# Recognition of YhcG by a helical minibinder

YhcG is a putative ABC transporter ATP-binding protein from Bacillales.

Target sequence: MIELEHIVKKYGSKRALQDVTLSIPRGKVIGLVGENGSGKSTLLKMMAGLLTPNSGAATFDGEPITRRIAAQIAYMSDTDDFYTYFTVQQLIDFYASQFDDFDVIKAKEIVQFLNVALGARIKSLSKGNRGRVKIAVTLAREADVYLLDEPFSGLDPMVRDDIAKGLIRFTDTERQTVIMSTHEIREVEPLLDDIIVMRGGVVIAHEAVDEIRDFYGMDATSWMVSLFKNQQVERELGK

Starting binder, 76 residues: MSPEEEEIDALVEEAVAGNQGAMDPLFERVKDSEDLRSGFTSIIVRRLFSSDDFETVQKLLNTYDEITDRVAKHLQ

Co-folded model of the target and the binder:
Amino acid sequence: MIELEHIVKKYGSKRALQDVTLSIPRGKVIGLVGENGSGKSTLLKMMAGLLTPNSGAATFDGEPITRRIAAQIAYMSDTDDFYTYFTVQQLIDFYASQFDDFDVIKAKEIVQFLNVALGARIKSLSKGNRGRVKIAVTLAREADVYLLDEPFSGLDPMVRDDIAKGLIRFTDTERQTVIMSTHEIREVEPLLDDIIVMRGGVVIAHEAVDEIRDFYGMDATSWMVSLFKNQQVERELGK
Amino acid sequence: MSPEEEEIDALVEEAVAGNQGAMDPLFERVKDSEDLRSGFTSIIVRRLFSSDDFETVQKLLNTYDEITDRVAKHLQ
Repeated sequence: MIELEHIVKKYGSKRALQDVTLSIPRGKVIGLVGENGSGKSTLLKMMAGLLTPNSGAATFDGEPITRRIAAQIAYMSDTDDFYTYFTVQQLIDFYASQFDDFDVIKAKEIVQFLNVALGARIKSLSKGNRGRVKIAVTLAREADVYLLDEPFSGLDPMVRDDIAKGLIRFTDTERQTVIMSTHEIREVEPLLDDIIVMRGGVVIAHEAVDEIRDFYGMDATSWMVSLFKNQQVERELGK
Repeated sequence: MSPEEEEIDALVEEAVAGNQGAMDPLFERVKDSEDLRSGFTSIIVRRLFSSDDFETVQKLLNTYDEITDRVAKHLQ
């Protein structure tokens, strides 16, 4: 599965990731929680093989994450980098040309499930409909891991519910792992098996949702308050 | 955020700024609503994520503790 060992990633003088050690098992839906600038996007890109660490090691099933291994991983960015002159059908055809594991039949099925017309032009779509198309072309890849950067951000509750239903319907939770980043845990908590909390380029916690509820006796949001109490003490002691 | 959560957020901001008069209105808004208590906790978490200042973080944690303690007593 994905293993990160002492990952450091720098951009100039800024350490986007400061010493990340993390194990990601198969068949889990994982929430990666933190504010913008906490390293979430950098960590997802690292796991997708789109960035090389300055130090440390990233592996998938014991092999270094290279371009070959990254073909088993589907990454959805938080940006709207669509070819806006394409129709939805043309975007599907483009993804089919770019990814050997892309399933055109599945893509059309997901788009239909999410009620977006294949003939619609991308530039004419609402933000909500662009989000639906984005998830459809991502999930149409037959990948072992889906890495979703802020998949619900800026979307109204109905669109978020539709995307969540699509994730449940079109992924195999026994075999595939989904990691989704968010700055608001309430948006994703019902979908999650595990929560990973990032702050300042560091993983400050990784817990199963069932353990938070059963062992700590808390919901996830209250549990996160307790983490900040501990981190406040650590900051004082480490200064 | 709902209009009700926006009001809670404004009260949290007042409490962090040192206005202790915000505590009673915060408690009154959340004491009988599980949804608003969840919203309050989420507001605290979001502000904790965005705060790097030691004093601001401490005030947020103190606000959270006071309100949750008062709610716990209210619901007993």

The site centres on a nonpolar patch formed by the target's Thr221, Met224, Val225 and Phe228 on a helix and Val197 on a strand. Around it lie the charged Glu35, Glu184, Arg186, Arg199 and Lys229. The binder meets this surface mainly through helices 3 and 4.

All structures and binding outcomes here are model predictions, and experiments might disagree. Each mutant is made from, and compared with, the best design so far, called the template.

## 1. Arg46 to Met

Binder Arg46, on helix 3, forms a salt bridge with target Glu184. Its mutation to Met is worth a look, because it leaves predicted binding about the same. Methionine only grazes target His183 and Glu184, suggesting that the bridge is dispensable. The template keeps Arg46.

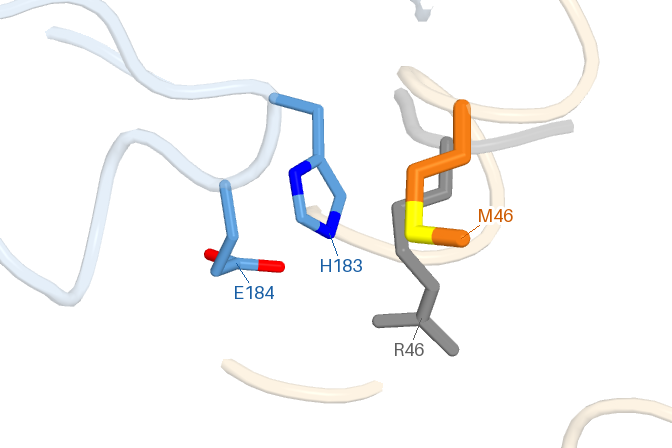
Arg46 to Met beside target His183 and Glu184, with the old side chain gray, the new one orange and target residues blue. Throughout, dashed lines are the polar contacts of just the one model drawn; some don't hold up in repeat predictions, and the text doesn't count them.

## 2. Ile44 to His

Binder Ile44, on helix 3, lightly brushes target Val225. There is reason to expect that histidine here makes binding much weaker. No reliable complex emerges. So slight a contact hardly explains the loss, though isoleucine may support the binder's own fold.

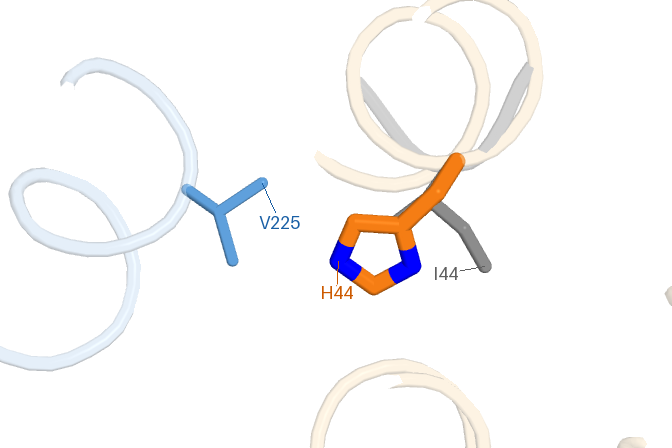
Ile44 to His near target Val225, with the mutant laid onto the template's pose.

## 3. Ile44 to Phe and Leu48 to Tyr

On helix 3, Ile44 skims target Val225, while Leu48 rests against Val225 and Phe228. With both made aromatic, predicted binding is far weaker than the template's. The binder has no dependable placement, perhaps because the rings crowd the patch, but neither mutation can be blamed alone.

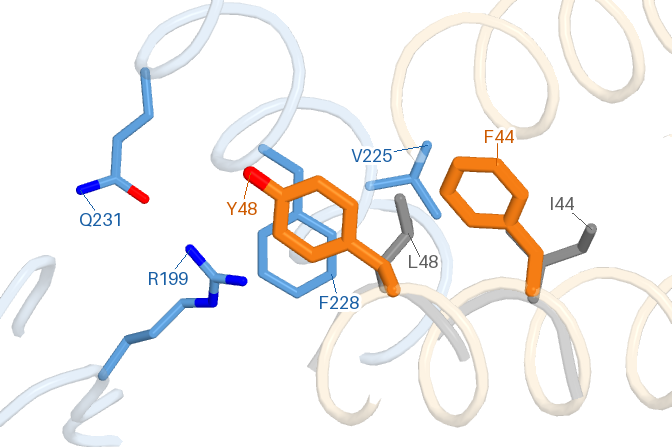
Ile44 to Phe and Leu48 to Tyr, with target Arg199, Val225, Phe228 and Gln231.

## 4. Val45 to Phe and Phe54 to Lys

Val45, on helix 3, contacts target Thr221 and Met224; Phe54, on helix 4, meets target Gln232 through packing and a backbone hydrogen bond. This pair of mutations deserves attention because it severely impairs modelled binding.

Phe45 reaches target Val33, Met224, Val225 and Phe228, and Lys54 pairs with Glu236. However, binder Phe49 loses target Val197 and Met224, so added bulk at position 45 may displace it. The two effects are not separated.

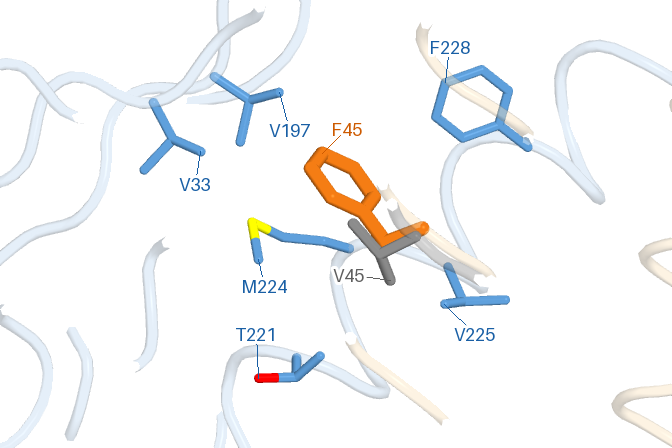
Val45 to Phe among target Val33, Thr221, Met224, Val225 and Phe228.

## 5. Phe49 to Ile and Leu61 to Asp

Phe49, on helix 3, nestles among target Gly34, Glu35, Val197, Met224 and Phe228; Leu61, on helix 4, lies against Lys229. The two mutations are expected to weaken binding greatly. No credible pose results. Branched isoleucine may fit the pocket poorly, aspartate may resist burial, or both.

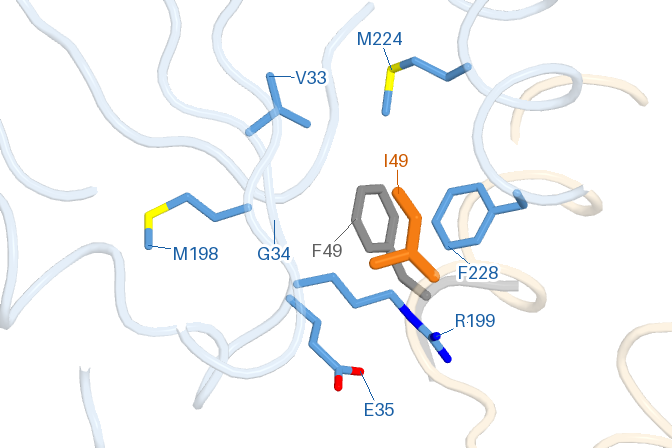
Phe49 to Ile, laid onto the template's pose, near target Gly34, Glu35, Met224 and Phe228.

## 6. Tyr64 to Leu

Tyr64, on helix 4, leans on target Val225. The leucine mutant's computed binding falls far below the template's. Its docking is uncertain, which suggests that nonpolar character is insufficient here without the reach or flat face of a ring.

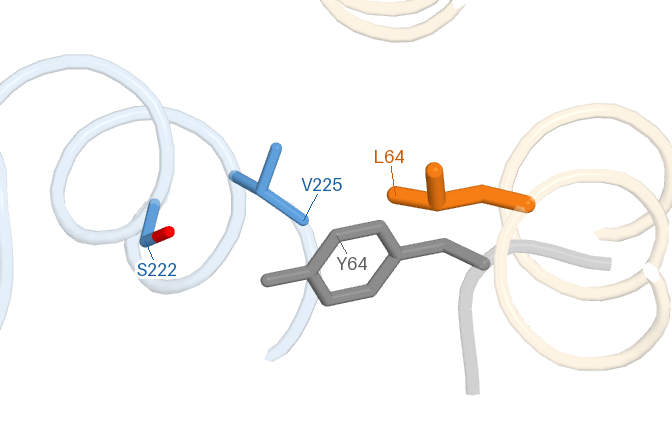
Tyr64 to Leu beside target Ser222 and Val225.

## 7. Arg46 to Lys and Tyr64 to Trp

In the template, still the starting design, Arg46 pairs with target Glu184 and Tyr64 touches Val225. This double mutation merits a look, because it improves predicted binding, and the mutant becomes the template.

Lys46 keeps the salt bridge, and Trp64 spans target Ser222, Val225 and Lys229, although binder Ser50 loses its backbone hydrogen bond to target Glu35. The broader ring is a plausible contributor, but the gain belongs to the pair.

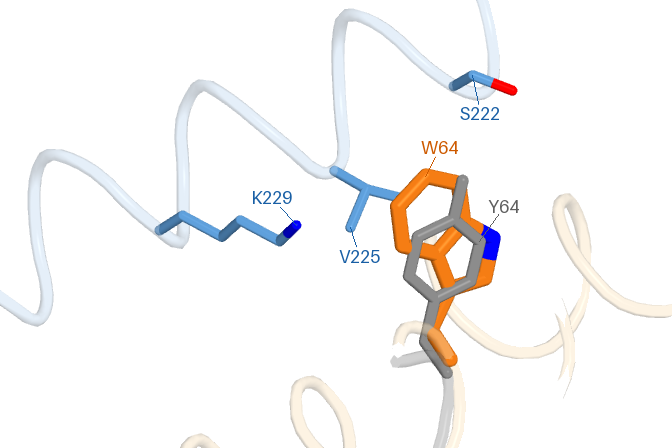
Tyr64 to Trp with target Ser222, Val225 and Lys229.

## 8. Ser42 to Tyr and Phe54 to His

Ser42, on helix 3, hydrogen-bonds to target Glu184 and Arg186, while Phe54 now lies along Gln232, Arg235, Glu236 and Lys239. There is reason to expect much weaker binding from these mutations.

Tyr42 touches both former partners but bonds only to Glu184. His54 retains just Arg235, adding a hydrogen bond, and binder Asp52 loses its backbone bond to that arginine. Either lost polar contacts or reduced packing could be responsible.

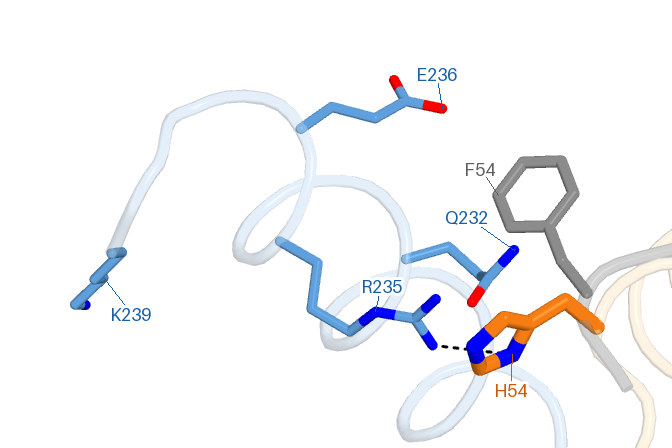
Phe54 to His with target Gln232, Arg235, Glu236 and Lys239.

## 9. Phe49 to Met

Binder Phe49 now contacts target Gly34, Glu35, Val197 and Phe228. The methionine mutant's predicted binding is stronger than the template's, and Met49 is carried forward.

It lies against target Val197, Arg199, Met224 and Phe228 and makes a backbone hydrogen bond to Arg199. A flexible, unbranched nonpolar chain probably follows this pocket better than a rigid ring.

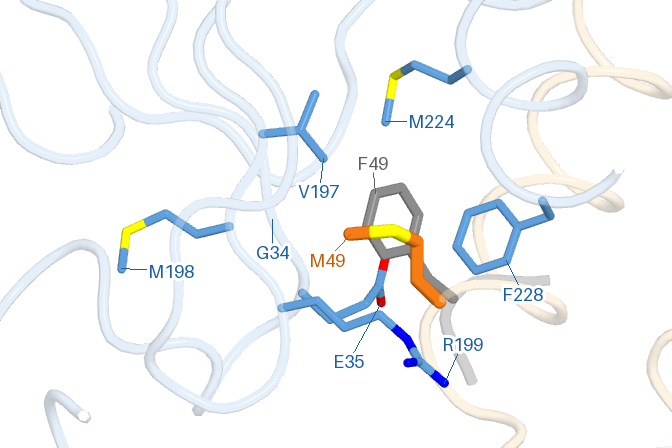
Phe49 to Met among target Gly34, Glu35, Val197, Arg199, Met224 and Phe228.

## 10. Phe54 to Leu

Binder Phe54 covers target Gln232, Arg235 and Glu236. Leucine is of interest here because it scarcely moves modelled binding. It touches only Arg235, so the ring's wider coverage of this polar edge appears to add little. The template keeps Phe54.

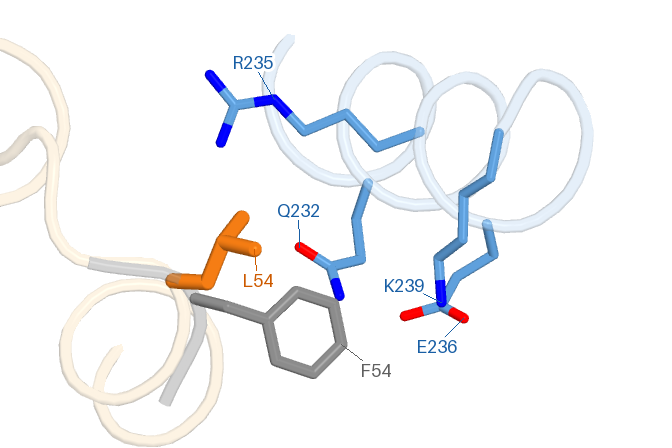
Phe54 to Leu beside target Gln232, Arg235, Glu236 and Lys239.

## 11. Met49 to Asn and Leu61 to Ser

Met49 fills the pocket beside target Val197, and Leu61 contacts target Phe228, Lys229 and Gln232. Together these mutations are expected to make binding far weaker. No trustworthy complex is found. Both replacements are shorter and polar, so either could sacrifice nonpolar packing around Phe228.

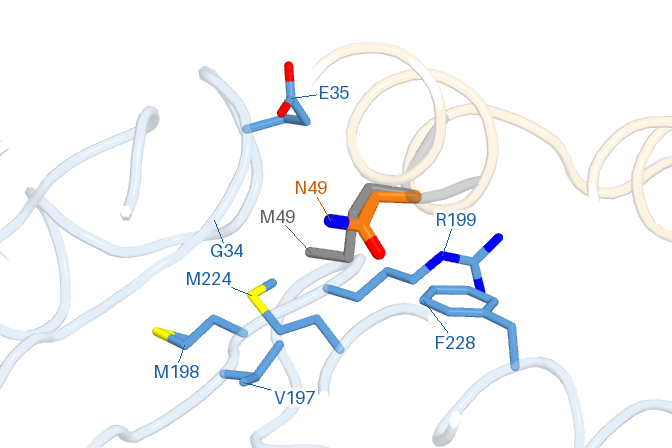
Met49 to Asn, laid onto the template's pose, near target Val197, Arg199, Met224 and Phe228.

## 12. Met49 to Gln

Here Met49, touching target Val197, Arg199, Met224 and Phe228, changes alone. Computed binding is much weaker than the template's, and the pose is unresolved. Glutamine has roughly methionine's length, which points to the cost of burying a polar amide in a largely nonpolar pocket.

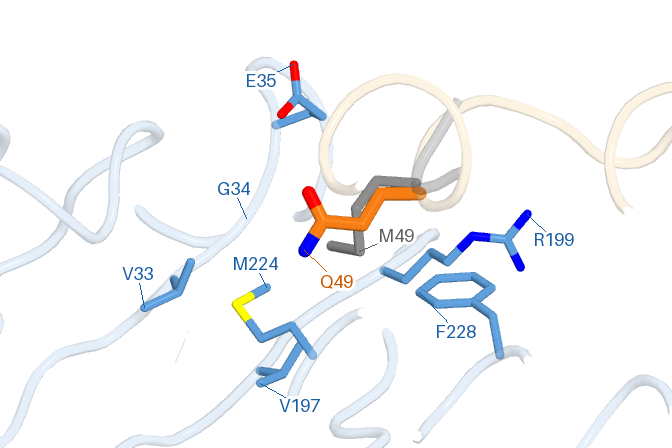
Met49 to Gln, laid onto the template's pose, near target Val197, Arg199, Met224 and Phe228.

## 13. Leu61 to Trp

Binder Leu61 sits among target Phe228, Lys229 and Gln232. Tryptophan here is worth examining, because it sharply impairs predicted binding. Trp61 touches Val225 and Lys229 instead, while binder Met49 loses target Val197 and Arg199. The large ring may shift the binder enough to unseat the methionine.

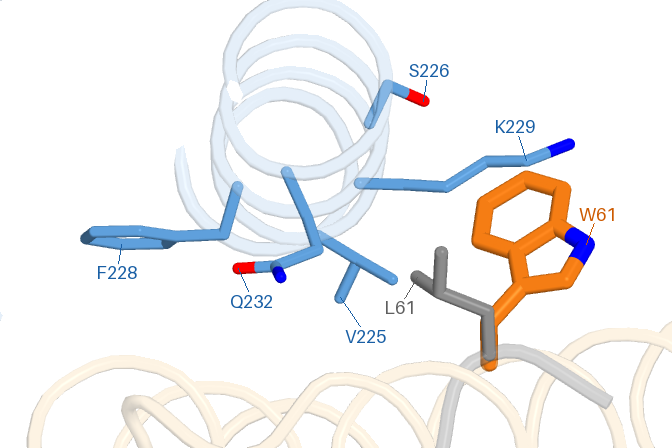
Leu61 to Trp with target Val225, Phe228, Lys229 and Gln232.

## 14. Trp64 to Tyr

Binder Trp64 spans target Ser222, Val225 and Lys229. Restoring tyrosine is expected to make binding neither appreciably stronger nor weaker. Tyr64 touches only Val225, yet either ring seems adequate in this template, a caution against crediting tryptophan alone for mutant 7. Trp64 stays.

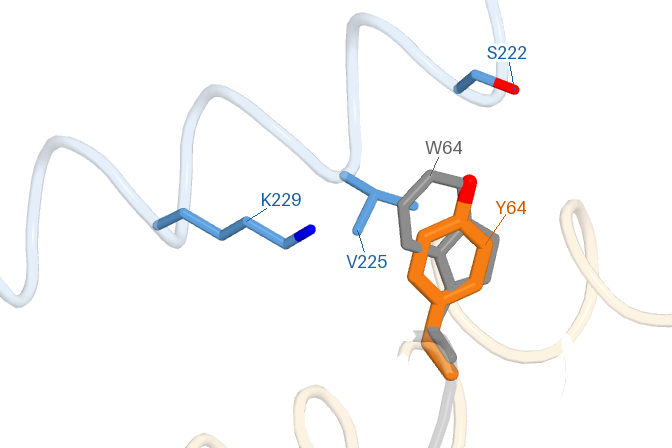
Trp64 to Tyr beside target Ser222, Val225 and Lys229.

## 15. Trp64 to Arg

The same tryptophan, lying over target Val225, now becomes arginine. Modelled binding is far weaker than the template's. The binder adopts a different pose, with Arg64 hydrogen-bonded to the backbone of target Val203. A flexible, charged chain apparently cannot replace the aromatic face.

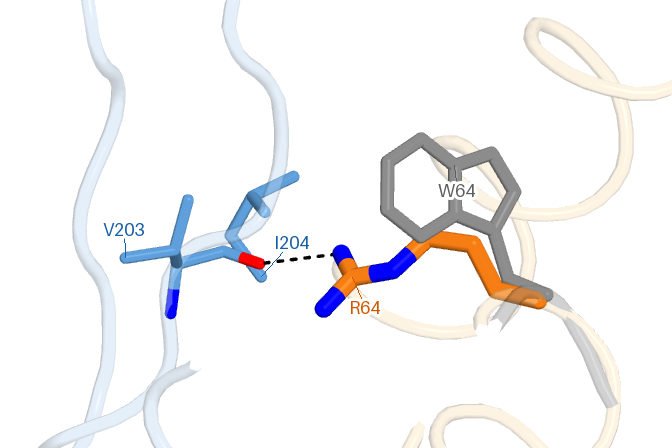
Trp64 to Arg near target Val203 and Ile204, with the template laid onto the new pose.

## 16. Asp52 to Tyr

Asp52, in the loop between helices 3 and 4, makes only glancing contact with target Arg199 and Arg235. Its mutation to Tyr deserves a look, because it greatly impairs predicted binding. No reliable pose remains. Direct contacts explain little; aspartate may complement the nearby positive charges or stabilize the loop.

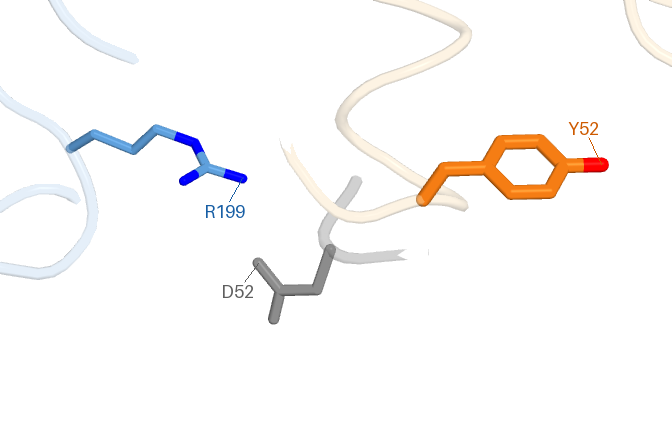
Asp52 to Tyr near target Arg199, with the mutant laid onto the template's pose.

## 17. Lys46 to Tyr and Leu48 to Met

Lys46 touches target Glu35 and pairs with Glu184; Leu48 contacts target Val225 and Phe228. There is reason to expect that these mutations weaken binding considerably.

Tyr46 merely brushes target His183, while Met48 keeps leucine's partners and adds a backbone hydrogen bond to Arg199. Binder Val45 loses target Thr221, and binder Met49 loses its packing with Val197 and Arg199. This disturbance may explain the result, whichever mutation causes it.

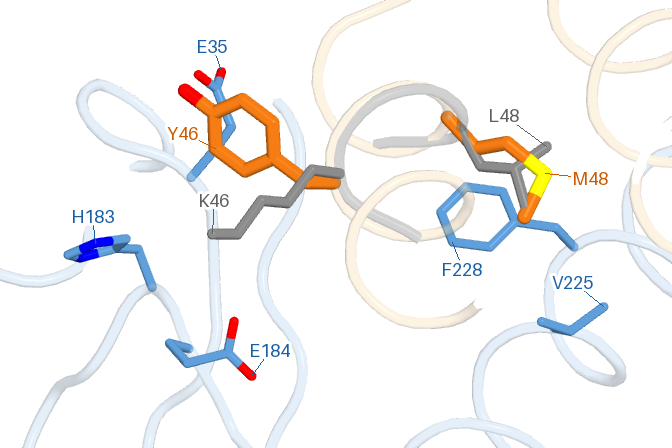
Lys46 to Tyr and Leu48 to Met, with target Glu35, His183, Glu184, Val225 and Phe228.

## 18. Val57 to His

Val57, on helix 4, rests against target Gln232. The histidine mutant's predicted binding is stronger than the template's, and it becomes the new template.

His57 contacts target Phe228, possibly benefiting from ring-to-ring packing. Binder Leu48 gains a backbone hydrogen bond to target Arg199, Met49 trades packing on Arg199 for target Gly34, and Trp64 loses Lys229, so a small resettling may also contribute.

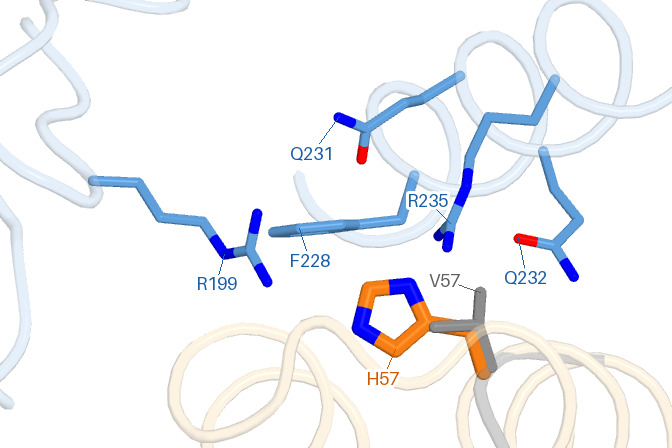
Val57 to His among target Arg199, Phe228, Gln231, Gln232 and Arg235.

## The resulting design

Mutant 18 is the best overall, carrying Arg46 to Lys, Phe49 to Met, Val57 to His and Tyr64 to Trp. Its predicted binding is far better than the starting design's, and its interface is modelled with confidence.

Final sequence: MSPEEEEIDALVEEAVAGNQGAMDPLFERVKDSEDLRSGFTSIIVKRLMSSDDFETHQKLLNTWDEITDRVAKHLQ

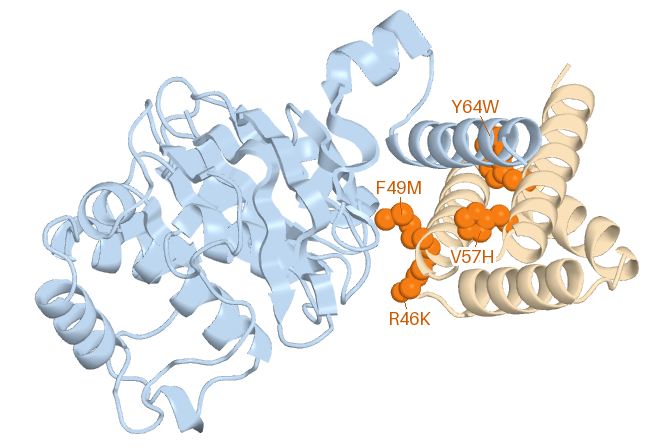
The final complex, with the target pale blue, the binder pale orange and side chains that differ from the start as orange spheres.

## What YhcG asks of a binder

The predictions favor close, uncrowded packing around target Met224, Val225 and Phe228. Binder Val45, Leu48 and Leu61 supply moderately sized nonpolar side chains. Of the residues tried, flexible methionine does best at position 49, histidine outperforms valine at 57, and position 64 calls for an aromatic ring, either tryptophan or tyrosine.

At the rim, the favored design pairs binder Glu5, Asp52 and Asp65 with target Arg186, Arg199 and Lys229, respectively, and also holds Arg199 through backbone hydrogen bonds. Some edge contacts seem negotiable, since methionine at binder position 46 and leucine at 54 are each tolerated.

The predictions disfavor a polar amide at binder position 49, tryptophan at 61, leucine or arginine at 64, histidine at 44 and tyrosine at 52. New aromatic residues at 42, 44, 45, 46 and 48 also warrant caution, although the evidence against phenylalanine or tyrosine there comes only from double mutants.